# Mutating a nanobody against a Nocardia YbaB/EbfC protein

The target is a YbaB/EbfC DNA-binding family protein from Nocardia farcinica: MTEDLERLAGHVAELDAAVHAVRGTACSPDGSVYMEVDIYGAITRLQLTDFAMERGPQRLAQLVTTCHDRAHAAAVTAARAAHDSVRAQQDSRGLR

The starting binder is a nanobody (VHH): QVQLQESGGGLVQAGGSLRLSCAASGSISSINVMGWYRQAPGKEREFVAGILNDGDTDYADSVKGRFTISRDNDTVYLQMNSLKPEDTAVYYCAAISFSPGPRYGPAEYWGQGTQVTVSS

Folding the sequences together gives this model.
């Protein structure tokens, strides 16, 4: 195994770790729902306010769905930013 | 701890305008959303308008086009135009902070309310 292959594997591992660490978050504007989501769309945290219970089940379901969509979009954006940041750092260090 | 101070309520004739203010103080760096809710006698509290830290807003259908929420630093405003008798209620400012840790749910902070009365 050459040293160049080991350096490339290290750079790939660095990028992979940064991308998978990001989380996206969103709140509903009425303050009923907060959600944290990973890059795959898995919910890693869901919080509801006491007021959320006053919204009724159909409105609350709509708010959760919208909040999930927004949180997932935020996670994807954060992943792109994290990838670009790590790439820039790797480029400034030169190829090692 | 967050303290909310509301102002601007009062009596106004139908078709008139009022501007509500809510000043937040204390540990405000953790607030995710601020907004206005209202409760008329004998009715459930309902959402009126909210604003997120990124500036996104939402309104109840019953007030769209007539009410405008805005924020200047730690003060949130509700401009209420074309007021109707149906808008009569106690208006509450709320600030909500969602916990970053697993320990507790969100923290809700509520003002004491300001009366808005719209006469026909």
């Amino acid at each position: 195994m050459t040293e160049d292959l080991e350096r490339l594997a290290g750079h790939v591992a660095e990028l992979d770790a940064a991308v998978h660490a990001v989380r996206g978050t969103a709140c509903s504007p009425d303050g009923s729902v907060y959600m944290e989501v990973d890059i795959y769309g898995a919910i890693t945290r869901l919080q509801l306010t006491d007021f959320a219970m006053e919204r009724g089940p159909q409105r609350l379901a709509q708010l959760v769905t919208t909040c999930h969509d927004r949180a997932h979009a935020a996670a994807v954006t954060a992943a792109r930013a994290a990838h670009d940041s790590v790439r820039a750092q790797q480029d400034s260090r030169g190829l090692r | 701890q967050v303290q909310l101070q509301e102002s601007g309520g009062g009596l106004v004739q139908a078709g008139g305008s009022l501007r509500l203010s809510c000043a937040a103080s204390g540990s405000i760096s953790s607030i995710n959303v601020m907004g206005w809710y209202r409760q008329a006698p004998g009715k459930e509290r309902e959402f009126v308008a909210g604003i997120l830290n990124d500036g996104d807003t939402d309104y109840a259908d019953s007030v769209k086009g007539r009410f405008t929420i805005s924020r200047d630093n730690d003060t949130v405003y509700l401009q209420m135009n074309s007021l109707k008798p149906e808008d009569t209620a106690v208006y509450y400012c709320a600030a909500i902070s969602f916990s970053p840790g697993p320990r507790y749910g969100p923290a809700e902070y509520w003002g004491q309310g300001t009366q808005v009365t719209v006469s026909s």

The site centers on the target's loop from Ser28 to Gly31, with neighboring strand residues such as Cys27, Tyr34 and Gln47, a second loop bearing Thr49 and Phe51, and the helical arginines Arg59 and Arg70. The binder meets it with all three CDRs and part of its framework. Numbering is sequential along each chain, not an antibody scheme.

Every structure and binding outcome here is computed, not measured. Each variant is built on the best design so far, called the parent, and all mutations are in the binder.

1. Carrying Leu52Pro, Asp58Tyr, Ser99Thr and Pro100Thr, the binder is predicted to be much weaker than the parent. In the parent, CDR2 residues Leu52 and Asp58 lie against target Pro29, and Asp58 forms a salt bridge with target Arg59. Tyrosine cannot supply that charge, but the variant has no reliable pose, so the cause stays open.

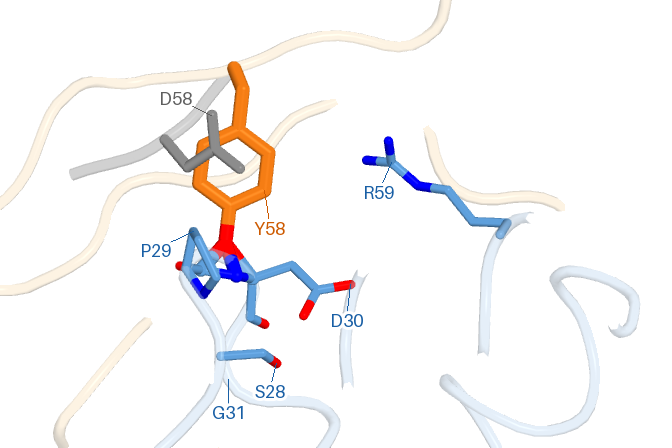
Asp58Tyr near target Pro29 and Arg59, with the old side chain gray, the new one orange and target residues blue. Dashes in these pictures mark polar contacts in a single prediction; some don't hold up in repeat predictions, and the text doesn't count them.

2. After Asp58Asn, Phe98Met, Ser99Asn and Pro106Ser, the binder is expected to hold the target far more loosely. In the parent's CDR3, Phe98 rests on target Cys27, Val33, Tyr34, Gln47 and Thr49, while Pro106 meets target Leu48 and Thr49. Losing both rings may cost packing, though no dependable model of the complex confirms it.

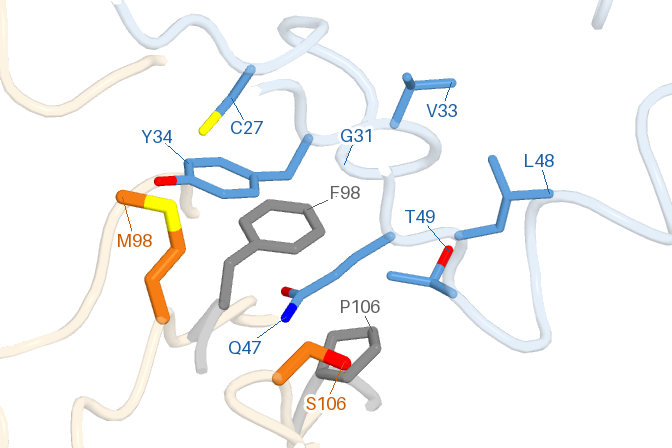
Phe98Met and Pro106Ser overlaid on the parent's pose, near target Tyr34, Gln47 and Thr49.

3. Asn32Asp, Asp58Ile, Phe98Leu and Ser99Asn together are computed to be strongly unfavorable. They put a charge in CDR1 beside target Cys27, remove the acid facing target Arg59 and again take away the aromatic ring at 98. The pose is uncertain, and no single mutation can be blamed.

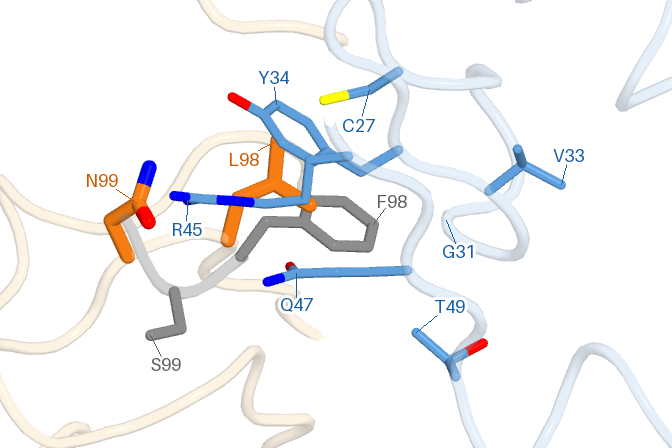
Phe98Leu and Ser99Asn overlaid on the parent's pose, near target Tyr34 and Gln47.

4. With Val33Thr, Leu52Phe, Asp56Gly and Asp58Ser, the binder is probably far weaker. The parent's salt bridges from Asp56 to target Arg70 and from Asp58 to target Arg59 become impossible, and a bulky ring arrives beside target Pro29. Either change could matter, but the variant cannot be placed reliably. The starting design remains the parent.

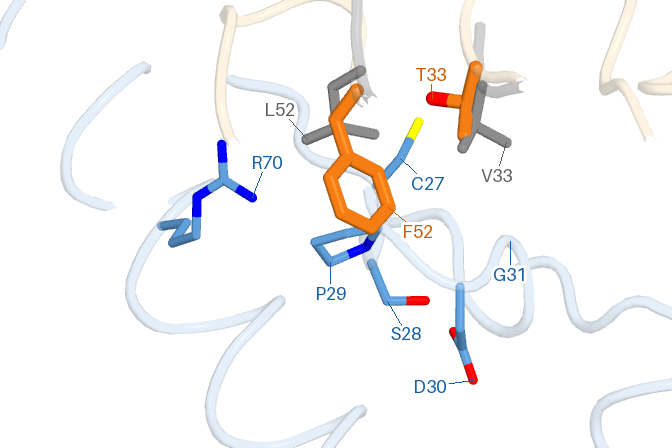
Leu52Phe and Val33Thr overlaid on the parent's pose, near target Cys27, Pro29 and Gly31.

5. After Asn32Lys, Val33Ala, Leu52Ala and Gly101Lys, the binder is predicted to grip more tightly. Lys32 keeps the contact with target Cys27 and also reaches target Tyr34. Ala33 meets target Pro29 instead of Gly31, Ala52 only grazes that loop, and Lys101 makes little contact.

A new backbone-to-backbone hydrogen bond joins binder Ile51 to target Pro29, although a few packing contacts elsewhere disappear. Smaller side chains may let the loop settle closer, but the four mutations share the credit. This variant becomes the parent.

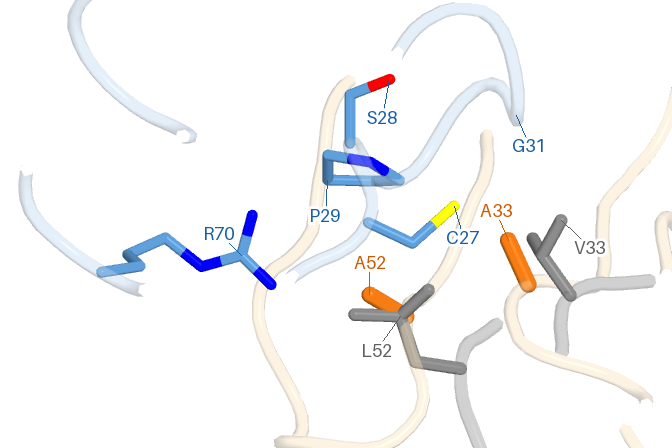
Val33Ala and Leu52Ala beside target Cys27, Pro29 and Gly31.

6. Thr57Asp with Asp58Thr has essentially no predicted effect. Position 57 only brushes target Pro29 in either form. Thr58 trades the salt bridge to target Arg59 for a hydrogen bond and removes a negative charge that sat near target Asp30. These effects may cancel, and the parent is kept.

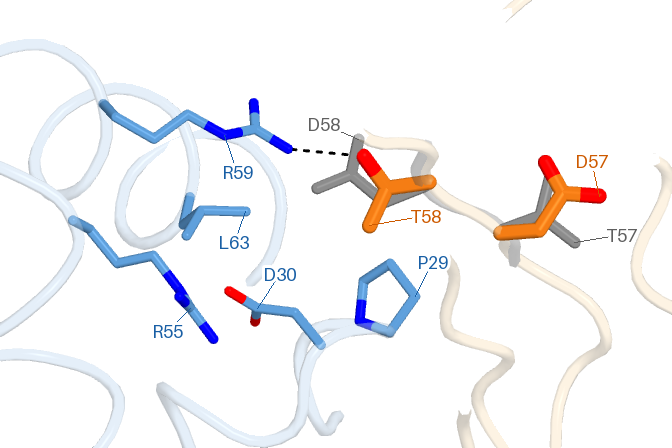
Asp58Thr and Thr57Asp near target Pro29, Asp30 and Arg59.

7. Carrying Phe98Tyr, the binder is probably stronger than the parent. The ring still lies against target Cys27, Tyr34 and Gln47, though no longer Thr49, and it gains a hydrogen bond to the backbone of target Gly31. Binder Pro102 also gains a backbone hydrogen bond with target Gln47. The added hydroxyl likely anchors a ring that already fits well. Tyr98 is carried forward.

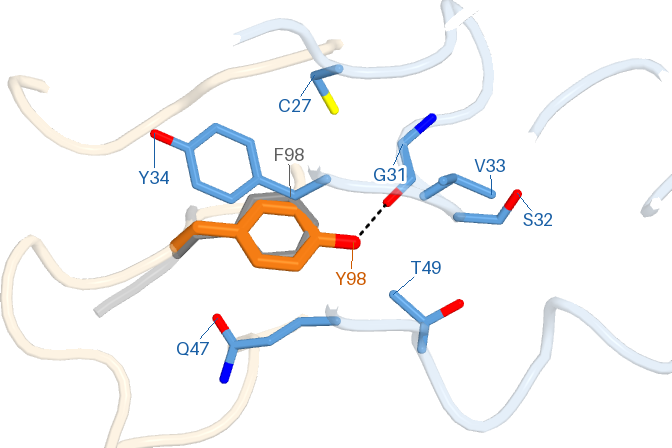
Phe98Tyr among target Cys27, Gly31, Tyr34 and Gln47.

8. After Lys32Asn, Ala33Val, Ala52Leu and Asp56Ile, the modeled hold on the target is much looser. Val33 and Leu52 touch the target's Pro29 loop more than the alanines do, yet Asn32 loses target Tyr34 and Ile56 loses target Arg70. Binder Ile96 also leaves target Gly31, and the hydrogen bonds of CDR3 rearrange. Extra contact at one spot need not improve the whole interface.

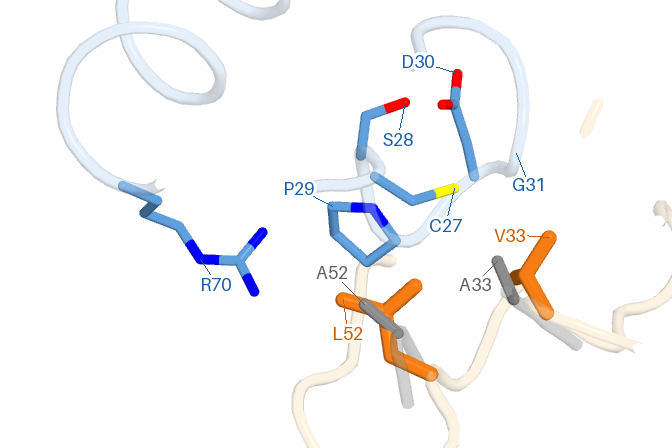
Ala33Val and Ala52Leu beside target Cys27, Pro29 and Gly31.

9. Asp56Leu is computed to be about neutral. Leucine gives up the salt bridge with target Arg70 but still lies against that residue and target Pro29. Packing may be enough here, perhaps because binder Asp54 also pairs with Arg70. The parent keeps Asp56.

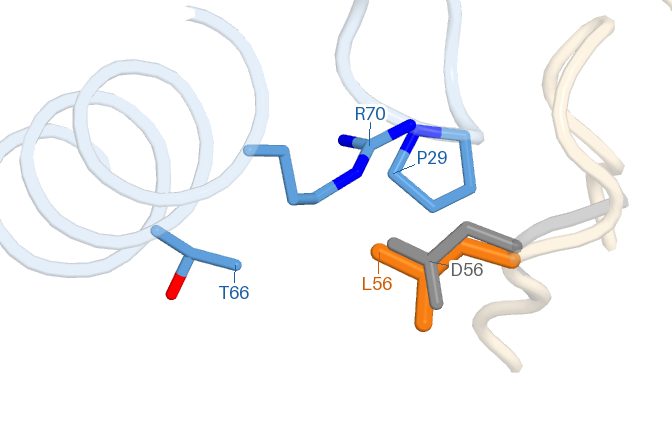
Asp56Leu near target Pro29, Thr66 and Arg70.

10. With Pro100Leu and Glu108Asn, the binder is expected to be much weaker. Asn108 loses the contact that glutamate made with target Phe51, and position 100 remains peripheral. Binder Pro102 loses both its packing against target Arg45 and its hydrogen bond to target Gln47, which suggests that CDR3 has shifted.

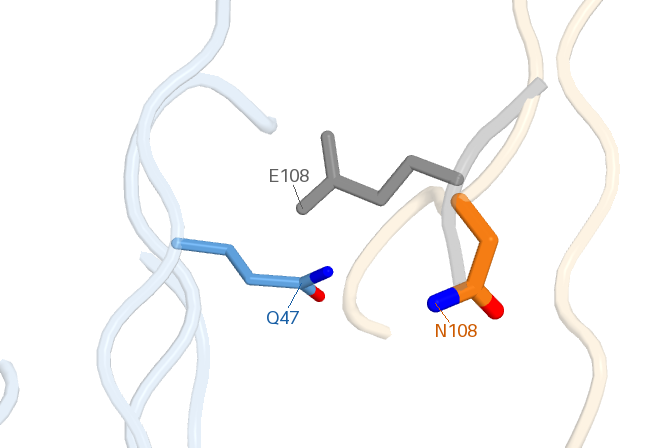
Glu108Asn near target Gln47, with the parent overlaid on the variant's pose.

11. After Gly50Met, Asp54Glu, Asp58Phe and Glu108Ile, the predicted grip is far looser. The binder adopts a different pose, with Met50 and Phe58 against target Phe51 and Ile108 making no lasting contact. The parent's salt bridges from Asp54 to target Arg70 and from Asp58 to target Arg55 and Arg59 are gone. The new hydrophobic contacts apparently do not compensate.

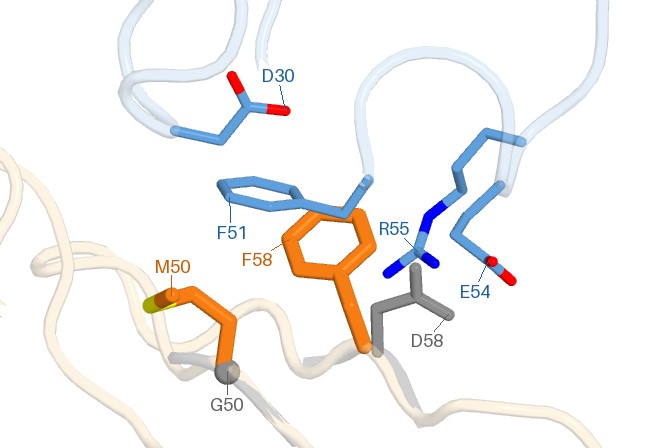
Asp58Phe and Gly50Met near target Asp30, Phe51 and Arg55, with the parent overlaid on the variant's pose.

12. Ala52Ile is strongly unfavorable in the prediction. Isoleucine presses on target Cys27 and Pro29, where alanine made only slight contact. Meanwhile binder Ile51 loses its backbone bond to Pro29, and binder Lys32 loses target Cys27 and Tyr34. The branched side chain probably acts as a wedge, holding its neighbors away.

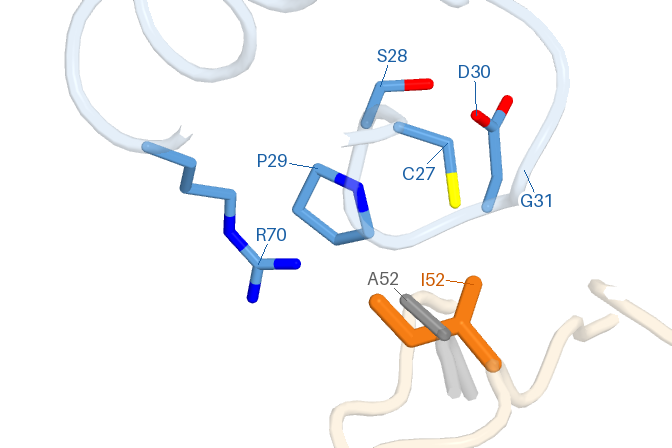
Ala52Ile beside target Cys27, Ser28 and Pro29.

13. Carrying Gly50Ile and Asp56Ser, the binder is probably much weaker. Isoleucine adds bulk where glycine just skims target Pro29, and serine is too short to match the parent's contacts with target Arg70 easily. Crowding and lost packing are both plausible, but there is no trustworthy pose to tell them apart.

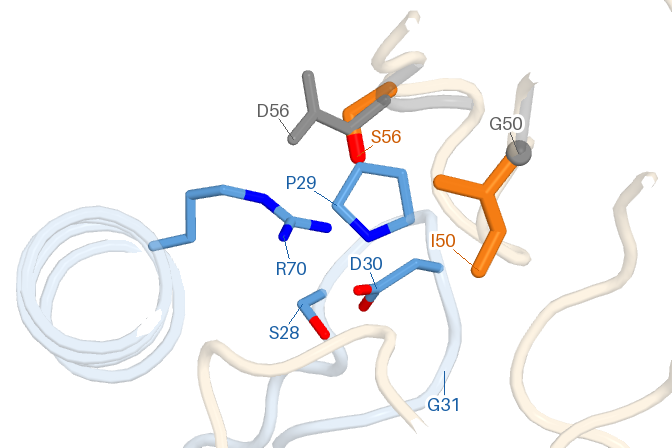
Asp56Ser and Gly50Ile overlaid on the parent's pose, near target Pro29 and Arg70.

14. After Lys32Asn and Ala52Leu, the binder is predicted to hold on more loosely. Both mutations restore starting residues. Asn32 touches target Cys27 but not Tyr34, Leu52 leans on target Cys27, Ser28 and Pro29, and binder Pro102 loses its bond to target Gln47. This supports Lys32 and Ala52 as a pair without separating their contributions.

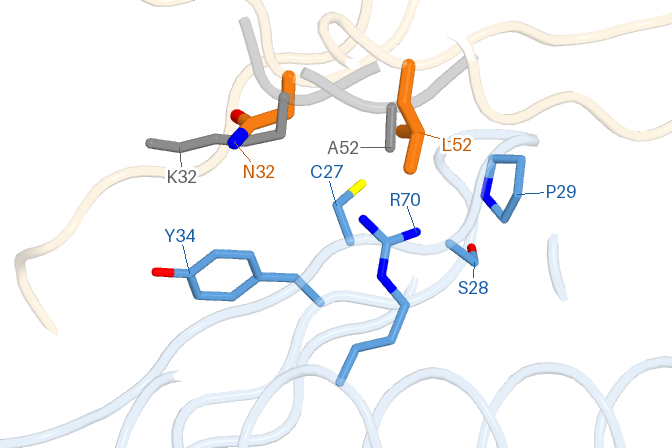
Ala52Leu and Lys32Asn near target Cys27, Pro29 and Tyr34.

15. Ile96Leu is computed to be very unfavorable. In the parent, this CDR3 residue sits against target Gly31 and Phe51. Leucine is the same size but branches farther from the backbone, so shape may be decisive. With no reliable pose for the variant, that remains an inference.

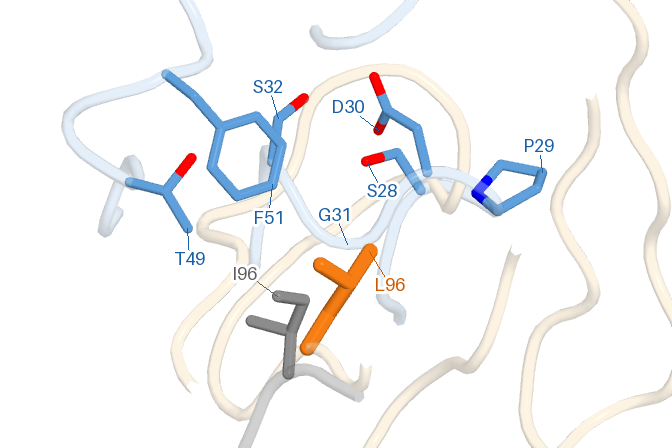
Ile96Leu overlaid on the parent's pose, near target Gly31 and Phe51.

16. With Ser97Ala and Glu108Pro, the binder is expected to be stronger. Position 97 has no persistent target contact before or after, and Pro108 rests on target Phe51 as glutamate did, so the contacts do not explain the gain. Proline may stiffen CDR3 or suit the aromatic neighbor better. Both mutations pass into the new parent.

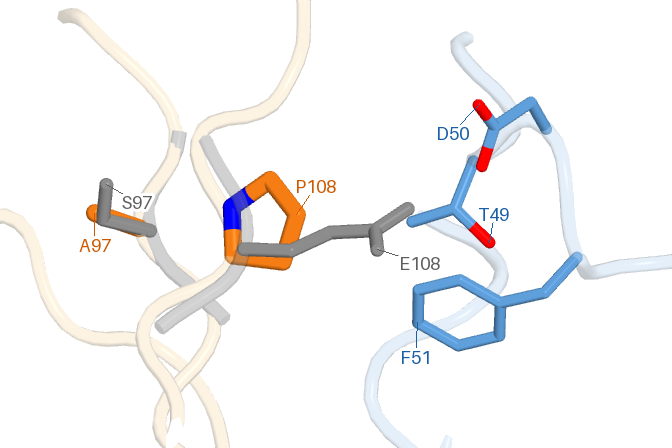
Glu108Pro and Ser97Ala, with target Thr49, Asp50 and Phe51.

17. After Asp54Glu and Asp58Asn, the modeled hold is far looser. The binder moves to another part of the target, with Glu54 against target Leu15 and near the like-charged Asp16, and Asn58 against target Leu8. Both positions lose their arginine partners, suggesting that the two aspartates help to locate CDR2. The parent is retained.

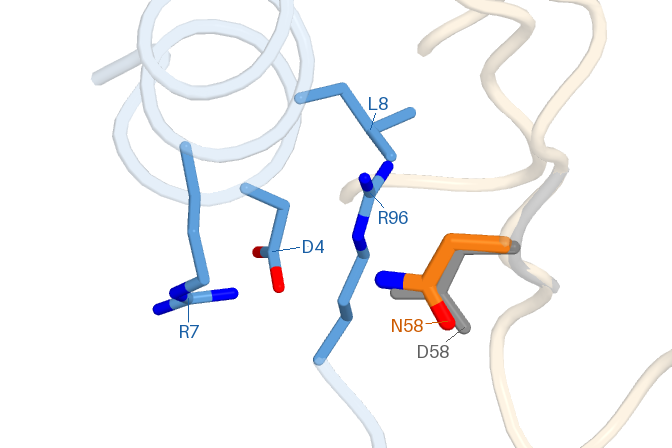
Asp58Asn near target Arg7 and Leu8, with the parent overlaid on the variant's pose.

The best design overall is variant 16, predicted to bind far better than the start and modeled with a confident interface. It carries Asn32Lys, Val33Ala, Leu52Ala, Ser97Ala, Phe98Tyr, Gly101Lys and Glu108Pro.

Its sequence is: QVQLQESGGGLVQAGGSLRLSCAASGSISSIKAMGWYRQAPGKEREFVAGIANDGDTDYADSVKGRFTISRDNDTVYLQMNSLKPEDTAVYYCAAIAYSPKPRYGPAPYWGQGTQVTVSS

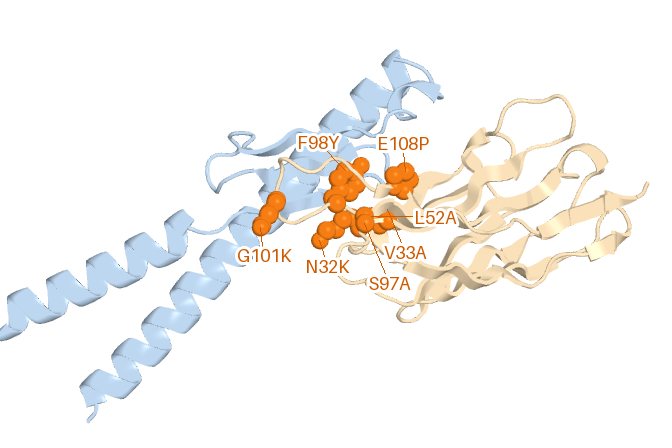
The final complex, with the target pale blue, the binder pale orange and side chains that differ from the start as orange spheres.

The predictions favor a binder that fits closely around the target's Pro29 loop. That means a small residue at binder position 52, with alanine at 33 and glycine at 50 in the best design, and a backbone bond from binder Ile51. On the target's Cys27 and Tyr34 surface, they favor the long side chain of binder Lys32 and the ring of Tyr98, whose hydroxyl can reach target Gly31. Binder Ile96 and Pro108 cover target Phe51, while the CDR3 backbone bonds to target Arg45 and Gln47.

Facing the target's arginines, the predictions favor keeping binder Asp54 and a residue at 58 that can bond to target Arg59, such as aspartate or threonine. Position 56 accepts aspartate or leucine. The clearest changes to avoid are isoleucine at 52 and leucine at 96, each costly on its own. Bulk at 50, lengthening Asp54 and removing the ring at 98 also look risky, though they appear only alongside other mutations.